The target is a Panacea domain-containing protein from Pseudomonadota: MTPLKLQKMVFYADAWYMALNGDRELIPDQFEAWVHGPVVRELYNRFSDYKWRAIDEEIRCPELPGEVKKHLDEIYQVFGGYSAWELEQMTHQEKPWLMAREGVPDGATCQNVIDKKVTAAFYRAMAS

The starting binder is a 112-residue nanobody: EVQLVESGGGLVQAGGSLRLSCVASGINVEDHVLAWYRQPPGNERDWVATIYRAIKHSADSVKGRFTVSRDNAKNTLYLQMNSLEPEDTATYYCWDRENKIWGQGTLVTVSS

Backbone model:
């Protein structure tokens, strides 16, 4: 899994968690509306040295509540088969990223924070 | 034996609505990654929507207009199609990812 794909998978995991669990965040981190889709800056900094290569360091699976593990497994089943580029294109056509980019020229860098209330509402509407 | 049987296709005017059904046997629809695909005349099959448990995802071309759902008690997958356009004309198939099984398809024709 590349760093870009990891960022998108984490975004969808948090988005659907909030949509299905009364706006409760899966992670406390904020997503910024970067050119290539939603990004957690801390996560970017950790894995930036891989660039477009697959992350190959060994990472121990932490103990997670059973409902969180189930949720992550379901997210992986639905989204894990997409390429990083496909996931990027998906986020570019969805309100959370688009709204945070309002007024920003196409292709311009920005660090605008994606509003998690907008994110939760958008995916909740898809779930119904 | 795993079987998927689509129904509900037909002729509809642009702007109309249609609900497709896919009745499954040999699996529990809640436990499988299921999808709708469509094949426009003379073209390849295109992905439409996927459902697994509570998680849904649909193609950009149908987002906001089509909704995938299921009824576990009836072991049936649905595709609710609203605001239909002539470009939605296709044979619609349901698909079970785990078993790699297709249904027979149901034809949807949207007239202008």
């Amino acid at each position: 899994m590349t760093p870009l794909k990891l960022q998108k998978m984490v975004f969808y995991a948090d988005a659907w968690y909030m949509a299905l669990n009364g706006d409760r965040e899966l992670i406390p981190d904020q997503f910024e509306a970067w050119v290539h889709g939603p990004v957690v800056r801390e996560l970017y900094n950790r894995f930036s040295d891989y660039k477009w290569r697959a992350i190959d360091e060994e990472i121990r699976c932490p103990e997670l509540p059973g409902e969180v593990k189930k949720h992550l497994d379901e997210i992986y089943q639905v989204f894990g088969g997409y390429s990083a580029w496909e996931l990027e294109q998906m986020t570019h056509q969805e309100k959370p990223w688009l709204m945070a980019r309002e007024g920003v020229p196409d292709g311009a860098t920005c660090q605008n924070v994606i509003d998690k209330k907008v994110t939760a509402a958008f995916y909740r509407a898809m779930a119904s | 034996e795993v079987q998927l049987v689509e129904s509900g296709g037909g002729l509809v005017q642009a702007g109309g609505s249609l609900r497709l059904s896919c009745v499954a046997s040999g699996i529990n629809v809640e436990d499988h990654v299921l999808a709708w695909y469509r094949q426009p005349p003379g073209n390849e099959r295109d992905w439409v929507a996927t459902i697994y448990r509570a998680i849904k995802h649909s193609a950009d071309s149908v987002k906001g207009r089509f909704t995938v759902s299921r009824d576990n008690a009836k072991n049936t997958l649905y595709l609710q199609m609203n605001s239909l356009e002539p470009e939605d004309t296709a044979t619609y198939y349901c698909w079970d990812r785990e078993n790699k099984i297709w249904g027979q398809g149901t034809l949807v024709t949207v007239s202008s």

The site is largely helical, with hydrophobic target residues such as Trp16, Ile75, Val78 and Phe79 alongside polar ones such as Glu74, Gln77 and Glu94. The nanobody meets it mainly through CDR2, with further contacts from CDR3 and the framework. Numbering runs sequentially along each chain and follows no antibody scheme. All structures and binding outcomes here are computed predictions, not measurements. Each mutant is compared with the baseline, the best design up to that point.

## A54K

With A54K in CDR2, the mutant ranks about level with the starting design. Lysine rests against target Leu20 just as alanine does, and its charge finds no partner. The baseline is unchanged.

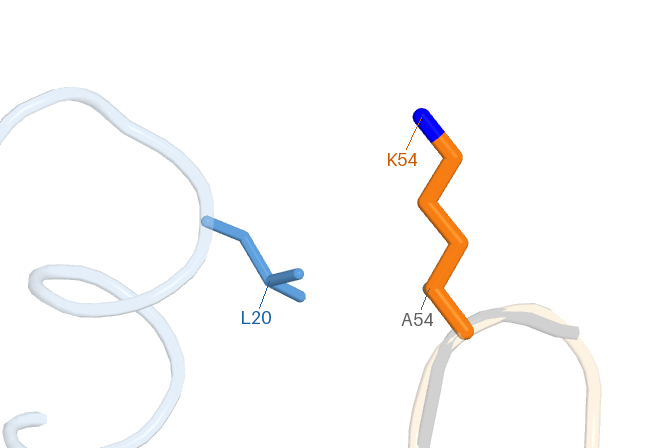
A54K beside target Leu20, with the old side chain gray, the new one orange and target residues blue. Each close-up shows one of several predicted models, with close polar atoms joined by dashes; a bond that most other predictions lack is treated as absent in the text.

## R53S

R53S, also in CDR2, leaves predicted affinity essentially unchanged. Binder Arg53 lies against target Glu74, close to the like charge of target Lys70. Serine removes that charge and hydrogen bonds to Glu74, but this seemingly attractive exchange brings no net gain, so arginine stays.

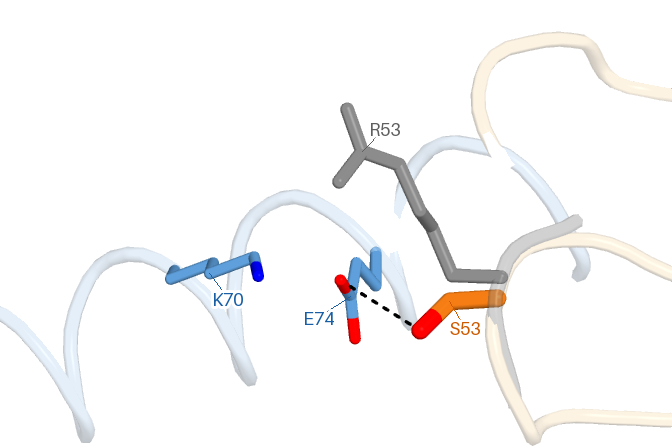
R53S with target Lys70 and Glu74.

## S58Y

The CDR2 substitution S58Y strengthens the modelled interaction. Serine has no consistent contact, whereas the tyrosine ring reaches target Met126, a good nonpolar partner for an aromatic group. Binder Lys63 gives up its own contact with Met126, and binder Lys56 gains a hydrogen bond to the backbone of target Ser128. This mutant becomes the baseline.

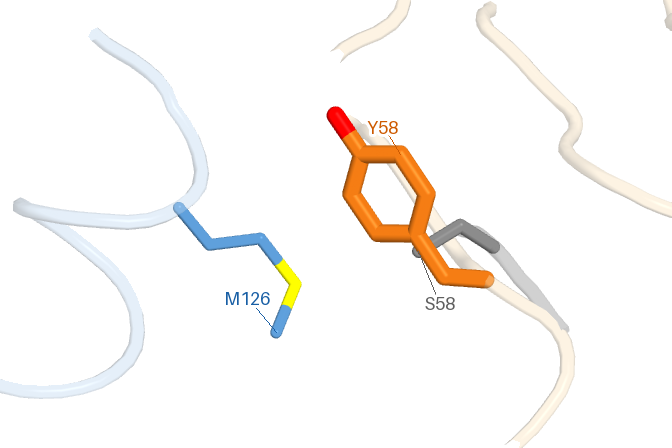
S58Y with target Met126.

## A54K with Tyr58

On the new baseline, A54K again makes no real difference to the ranking. Either side chain touches target Leu20, so the position seems to accommodate a long, flexible residue without profiting from it. Alanine is retained.

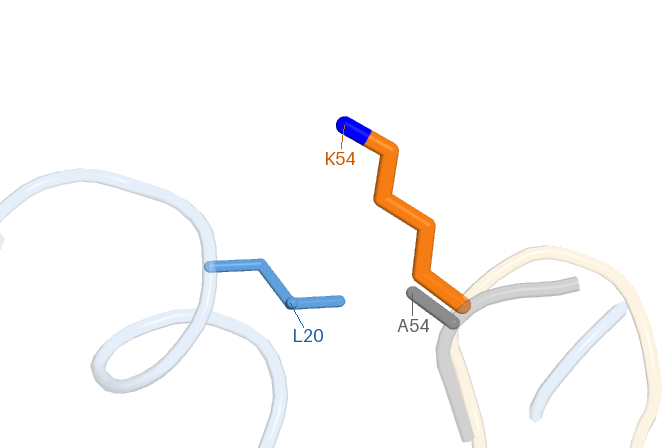
A54K next to target Leu20.

## A54V

Predicted affinity falls with A54V, and the substitution is dropped. Valine still touches target Leu20, but binder Lys56 loses its bond to target Ser128 and binder Lys63 returns to target Met126. Since the longer lysine is tolerated, the trouble may be valine's branching close to the backbone, which could nudge the loop.

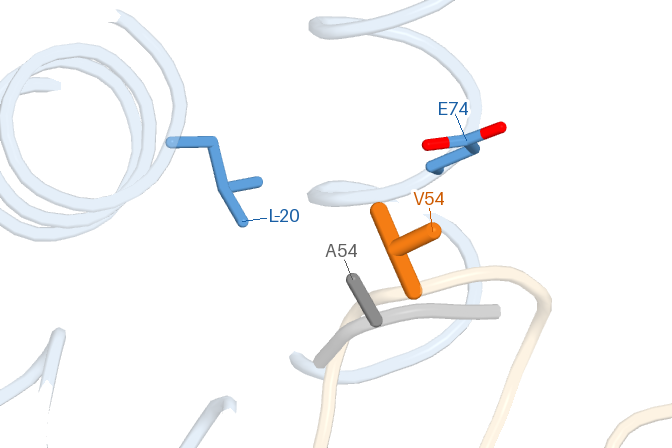
A54V with target Leu20 and Glu74.

## V33L

V33L, in CDR1, ranks higher and is carried forward alongside Tyr58. Both valine and leucine only graze target Gln77, so the contacts do not account for the gain.

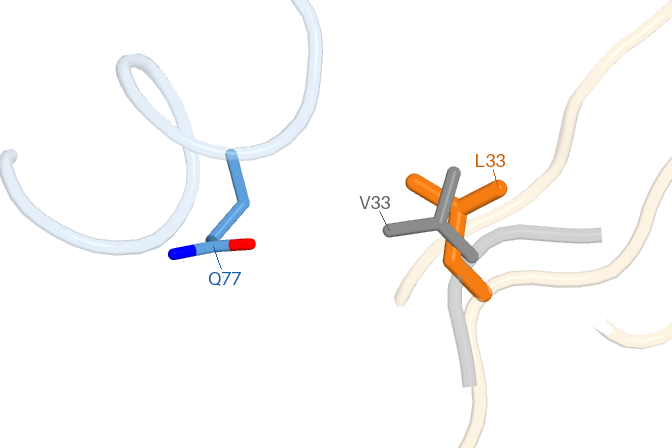
V33L near target Gln77.

## Y52G

The modelled interaction weakens with Y52G in CDR2. In the baseline, binder Tyr52 lies across target Glu74, Gln77 and Val78, while glycine merely brushes Glu74. The backbone at binder positions 53 and 54 now hydrogen bonds to Glu74, and binder Leu33 settles against Gln77. However, binder Arg53 stops packing against Glu74, and binder Arg97 loses a hydrogen bond to Gln77. The rearrangement apparently cannot replace the ring.

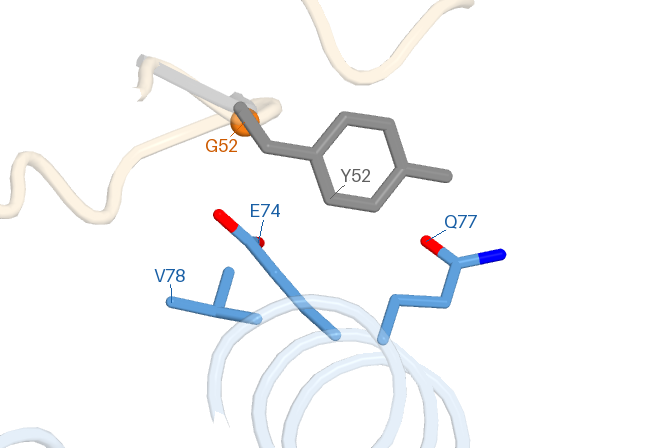
Y52G with target Glu74, Gln77 and Val78.

## Y52H

Y52H also ranks below the baseline. Histidine keeps the packing with target Glu74 and Val78 and adds a hydrogen bond to Glu74, but loses contact with target Gln77. Tyrosine's broader coverage may be worth more than the added polar bond.

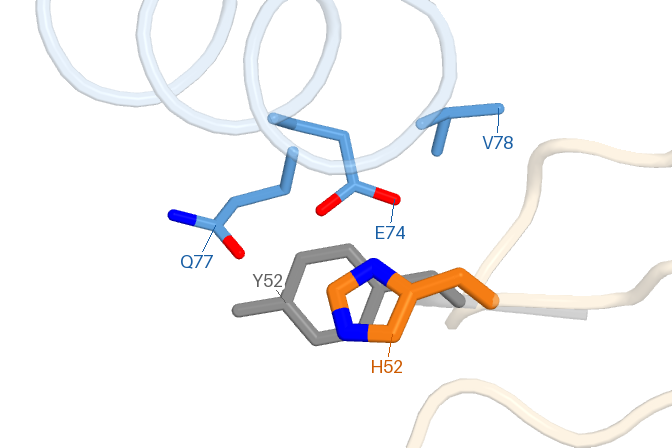
Y52H beside target Glu74, Gln77 and Val78.

## I55L

Predicted affinity drops with I55L in CDR2. Binder Ile55 nestles among target Trp16, Glu74, Ile75, Val78 and Phe79, and leucine keeps these contacts except the one with Phe79. The two side chains are isomers, which suggests that this mostly hydrophobic patch is sensitive to shape. Isoleucine stays.

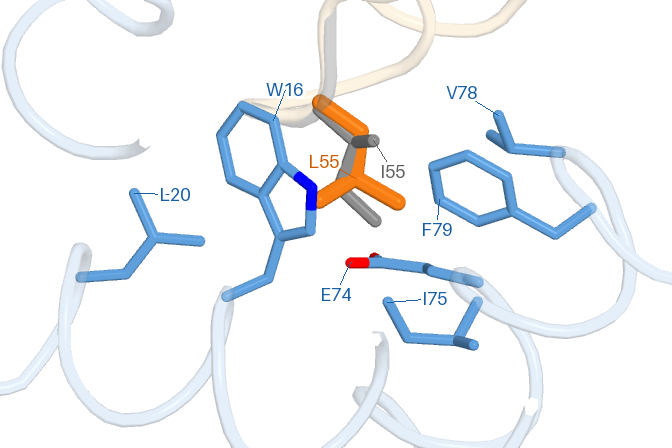
I55L among target Trp16, Leu20, Glu74, Ile75, Val78 and Phe79.

## H57W

The CDR2 mutant H57W ranks lower. Histidine packs against target Phe79, Tyr82 and Met90 and hydrogen bonds to Tyr82. Tryptophan keeps Phe79 and Met90 and reaches target Tyr12, Glu94 and Met126, but leaves Tyr82 altogether. Touching more of the target is no guarantee of a better fit.

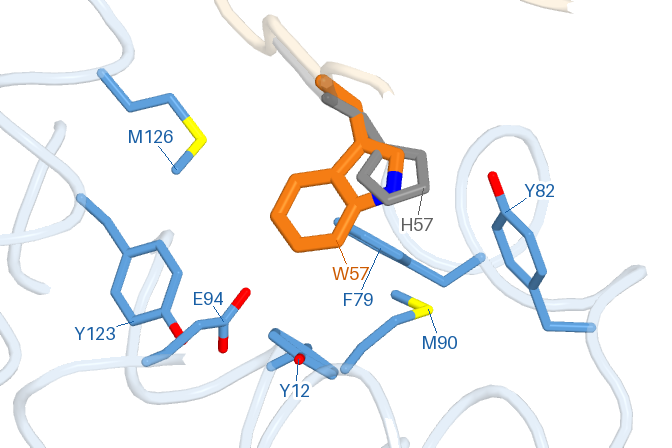
H57W with target Tyr12, Phe79, Tyr82, Met90, Glu94, Tyr123 and Met126.

## Y52N

With Y52N, predicted affinity falls sharply. Asparagine hydrogen bonds to target Gln77 and the backbone of target Glu74, but of tyrosine's packing only the contact with target Val78 survives. Binder Leu33 and His57 pick up contacts with Gln77 and Val78 respectively, while binder Arg97 again loses a bond to Gln77. Polar bonds appear to be a poor trade for the aromatic surface.

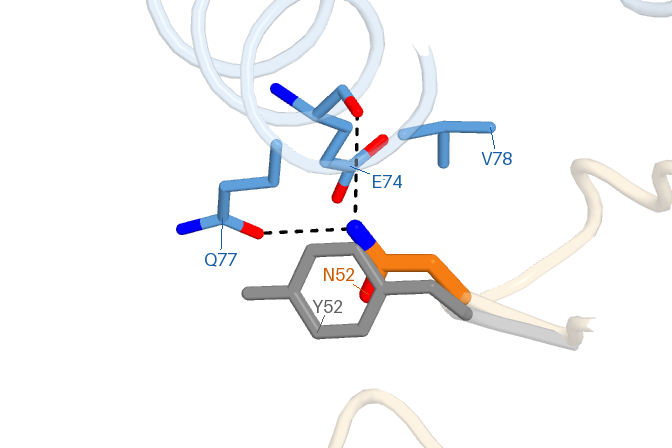
Y52N with target Glu74, Gln77 and Val78.

## H57I

H57I makes the modelled interaction stronger. Isoleucine gives up histidine's hydrogen bond to target Tyr82 and its contact with target Met90, but still packs against Phe79 and Tyr82 and adds target Val78. Taken with the tryptophan result, this suggests that a compact nonpolar side chain touching Tyr82 suits the spot. Ile57 joins Leu33 and Tyr58 in the baseline.

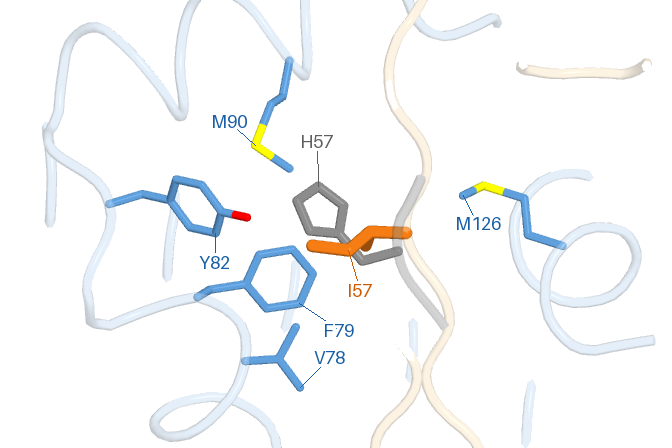
H57I with target Val78, Phe79, Tyr82, Met90 and Met126.

## K56R

K56R, in CDR2, lowers the ranking. Lysine packs against target Ala127 and hydrogen bonds to the backbone of both Ala127 and Ser128, at the end of the target chain. Arginine keeps the charge and the Ala127 contacts but loses Ser128, perhaps because its flat guanidinium group fits less well than lysine's small amino group.

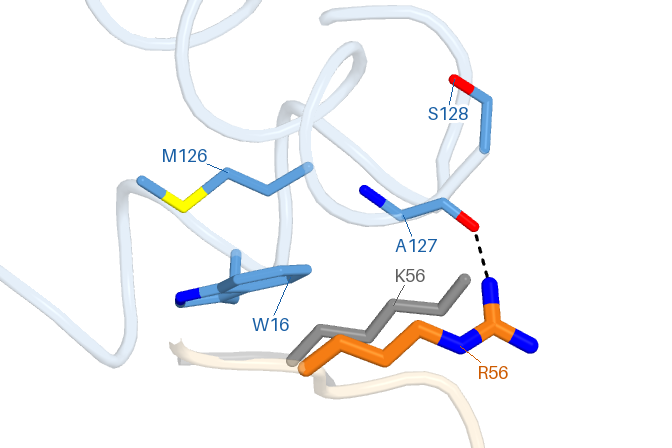
K56R with target Trp16, Met126, Ala127 and Ser128.

## R97Y

The CDR3 substitution R97Y ranks far lower. In the baseline, binder Arg97 hydrogen bonds to both the backbone and the side chain of target Gln77. The mutant has no reliable predicted pose, so its contacts are unknown, though tyrosine plausibly lacks the flexible reach and multiple donors needed for that grip.

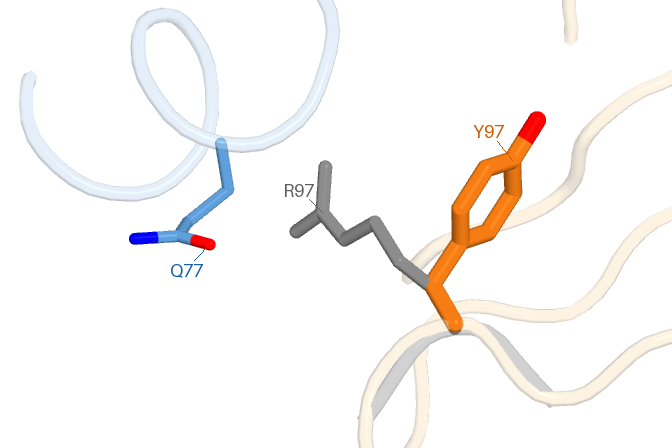
R97Y laid onto the baseline's pose, with target Gln77.

## L33R

Predicted affinity plunges with L33R. Binder Leu33 only skims target Gln77 and Val78, and the arginine mutant cannot be placed on the target with confidence. A long, charged side chain may be hard to accommodate here, but there are no new contacts to confirm this.

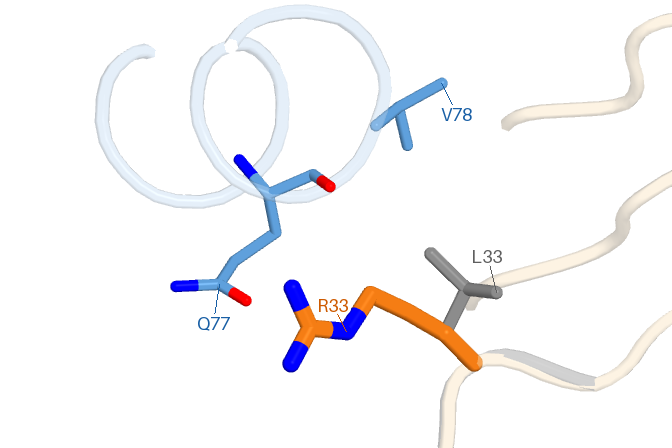
L33R laid onto the baseline's pose, with target Gln77 and Val78.

## K56M

K56M greatly weakens the modelled interaction. Methionine preserves the packing against target Ala127, but has no side-chain donor, and the hydrogen bonds to the Ala127 and Ser128 backbone vanish. Binder Lys63 regains its contact with target Met126. Arginine keeps part of this bonding and suffers less, which points to lysine's charged tip as the valuable feature.

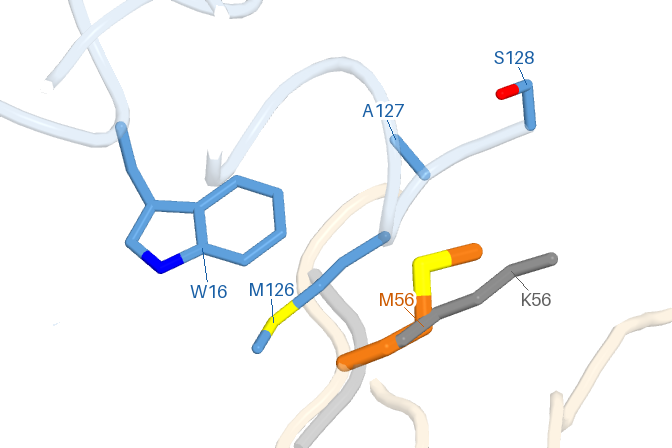
K56M beside target Trp16, Met126, Ala127 and Ser128.

## L33F

The L33F mutant ranks far below the baseline. Phenylalanine makes the same glancing contacts with target Gln77 and Val78 as leucine, so these leave the loss unexplained. Given the valine and arginine results, the position may have room for leucine but little more.

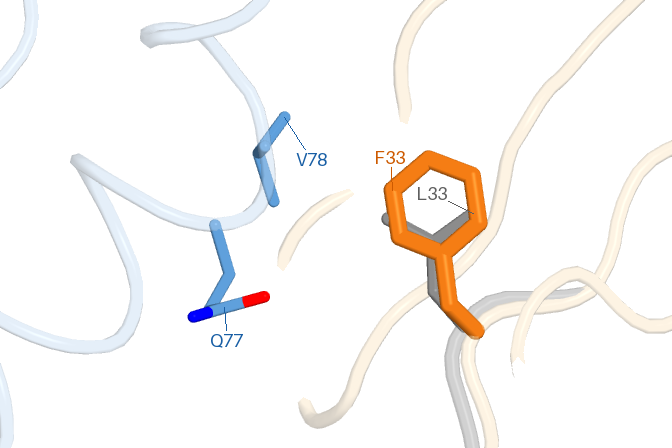
L33F near target Gln77 and Val78.

## Y52V

Y52V brings a steep fall in predicted affinity, and the baseline stands. No trustworthy pose emerges, and a short, branched valine presumably cannot span target Glu74, Gln77 and Val78 as tyrosine does. Size alone is not the explanation, however, since glycine does less harm than valine or asparagine.

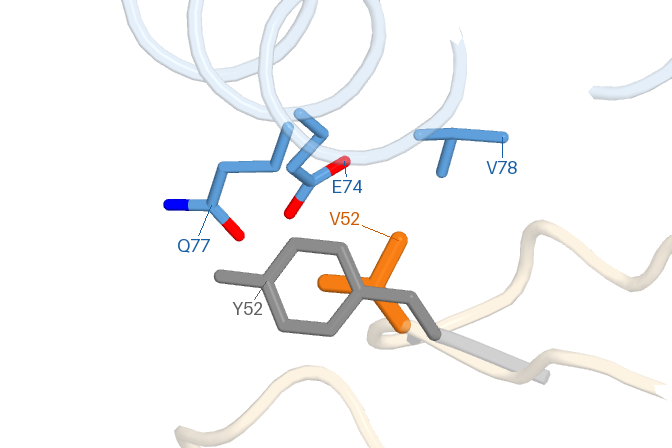
Y52V with target Glu74, Gln77 and Val78.

## What the target asks of a binder

The best design carries V33L, H57I and S58Y, ranks far higher than the starting nanobody, and has a confidently predicted interface. Its sequence is: EVQLVESGGGLVQAGGSLRLSCVASGINVEDHLLAWYRQPPGNERDWVATIYRAIKIYADSVKGRFTVSRDNAKNTLYLQMNSLEPEDTATYYCWDRENKIWGQGTLVTVSS

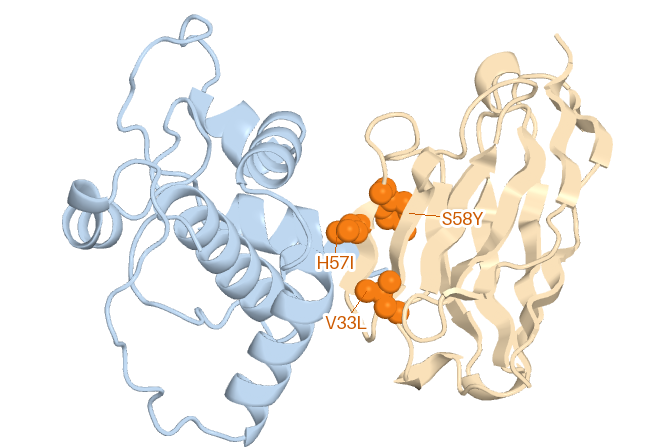
The final complex, with the target pale blue, the binder pale orange and the side chains that differ from the start as orange spheres.

The predictions favor an interface built on shape-matched packing by CDR2. Binder Ile55 and Ile57 cover the hydrophobic patch around target Val78 and Phe79, Tyr52 spans target Glu74, Gln77 and Val78, and Tyr58 lies against target Met126. In CDR1, leucine is preferred at position 33 despite its faint contact.

They also favor keeping well-placed hydrogen bond donors: binder Lys56 for the backbone of target Ala127 and Ser128, and binder Arg97 for target Gln77. In the framework, binder Lys63 forms a salt bridge with target Glu94 and binder Asp60 touches target Gln93, though neither position is tested. Binder positions 53 and 54 are more forgiving, accepting serine and lysine respectively.

The changes to avoid, by these predictions, are valine at binder position 54, leucine at 55, tryptophan at 57, side chains larger than leucine at 33, and the tested replacements of Tyr52, Lys56 and Arg97. Giving up Tyr52's packing to gain hydrogen bonds is a particularly poor exchange.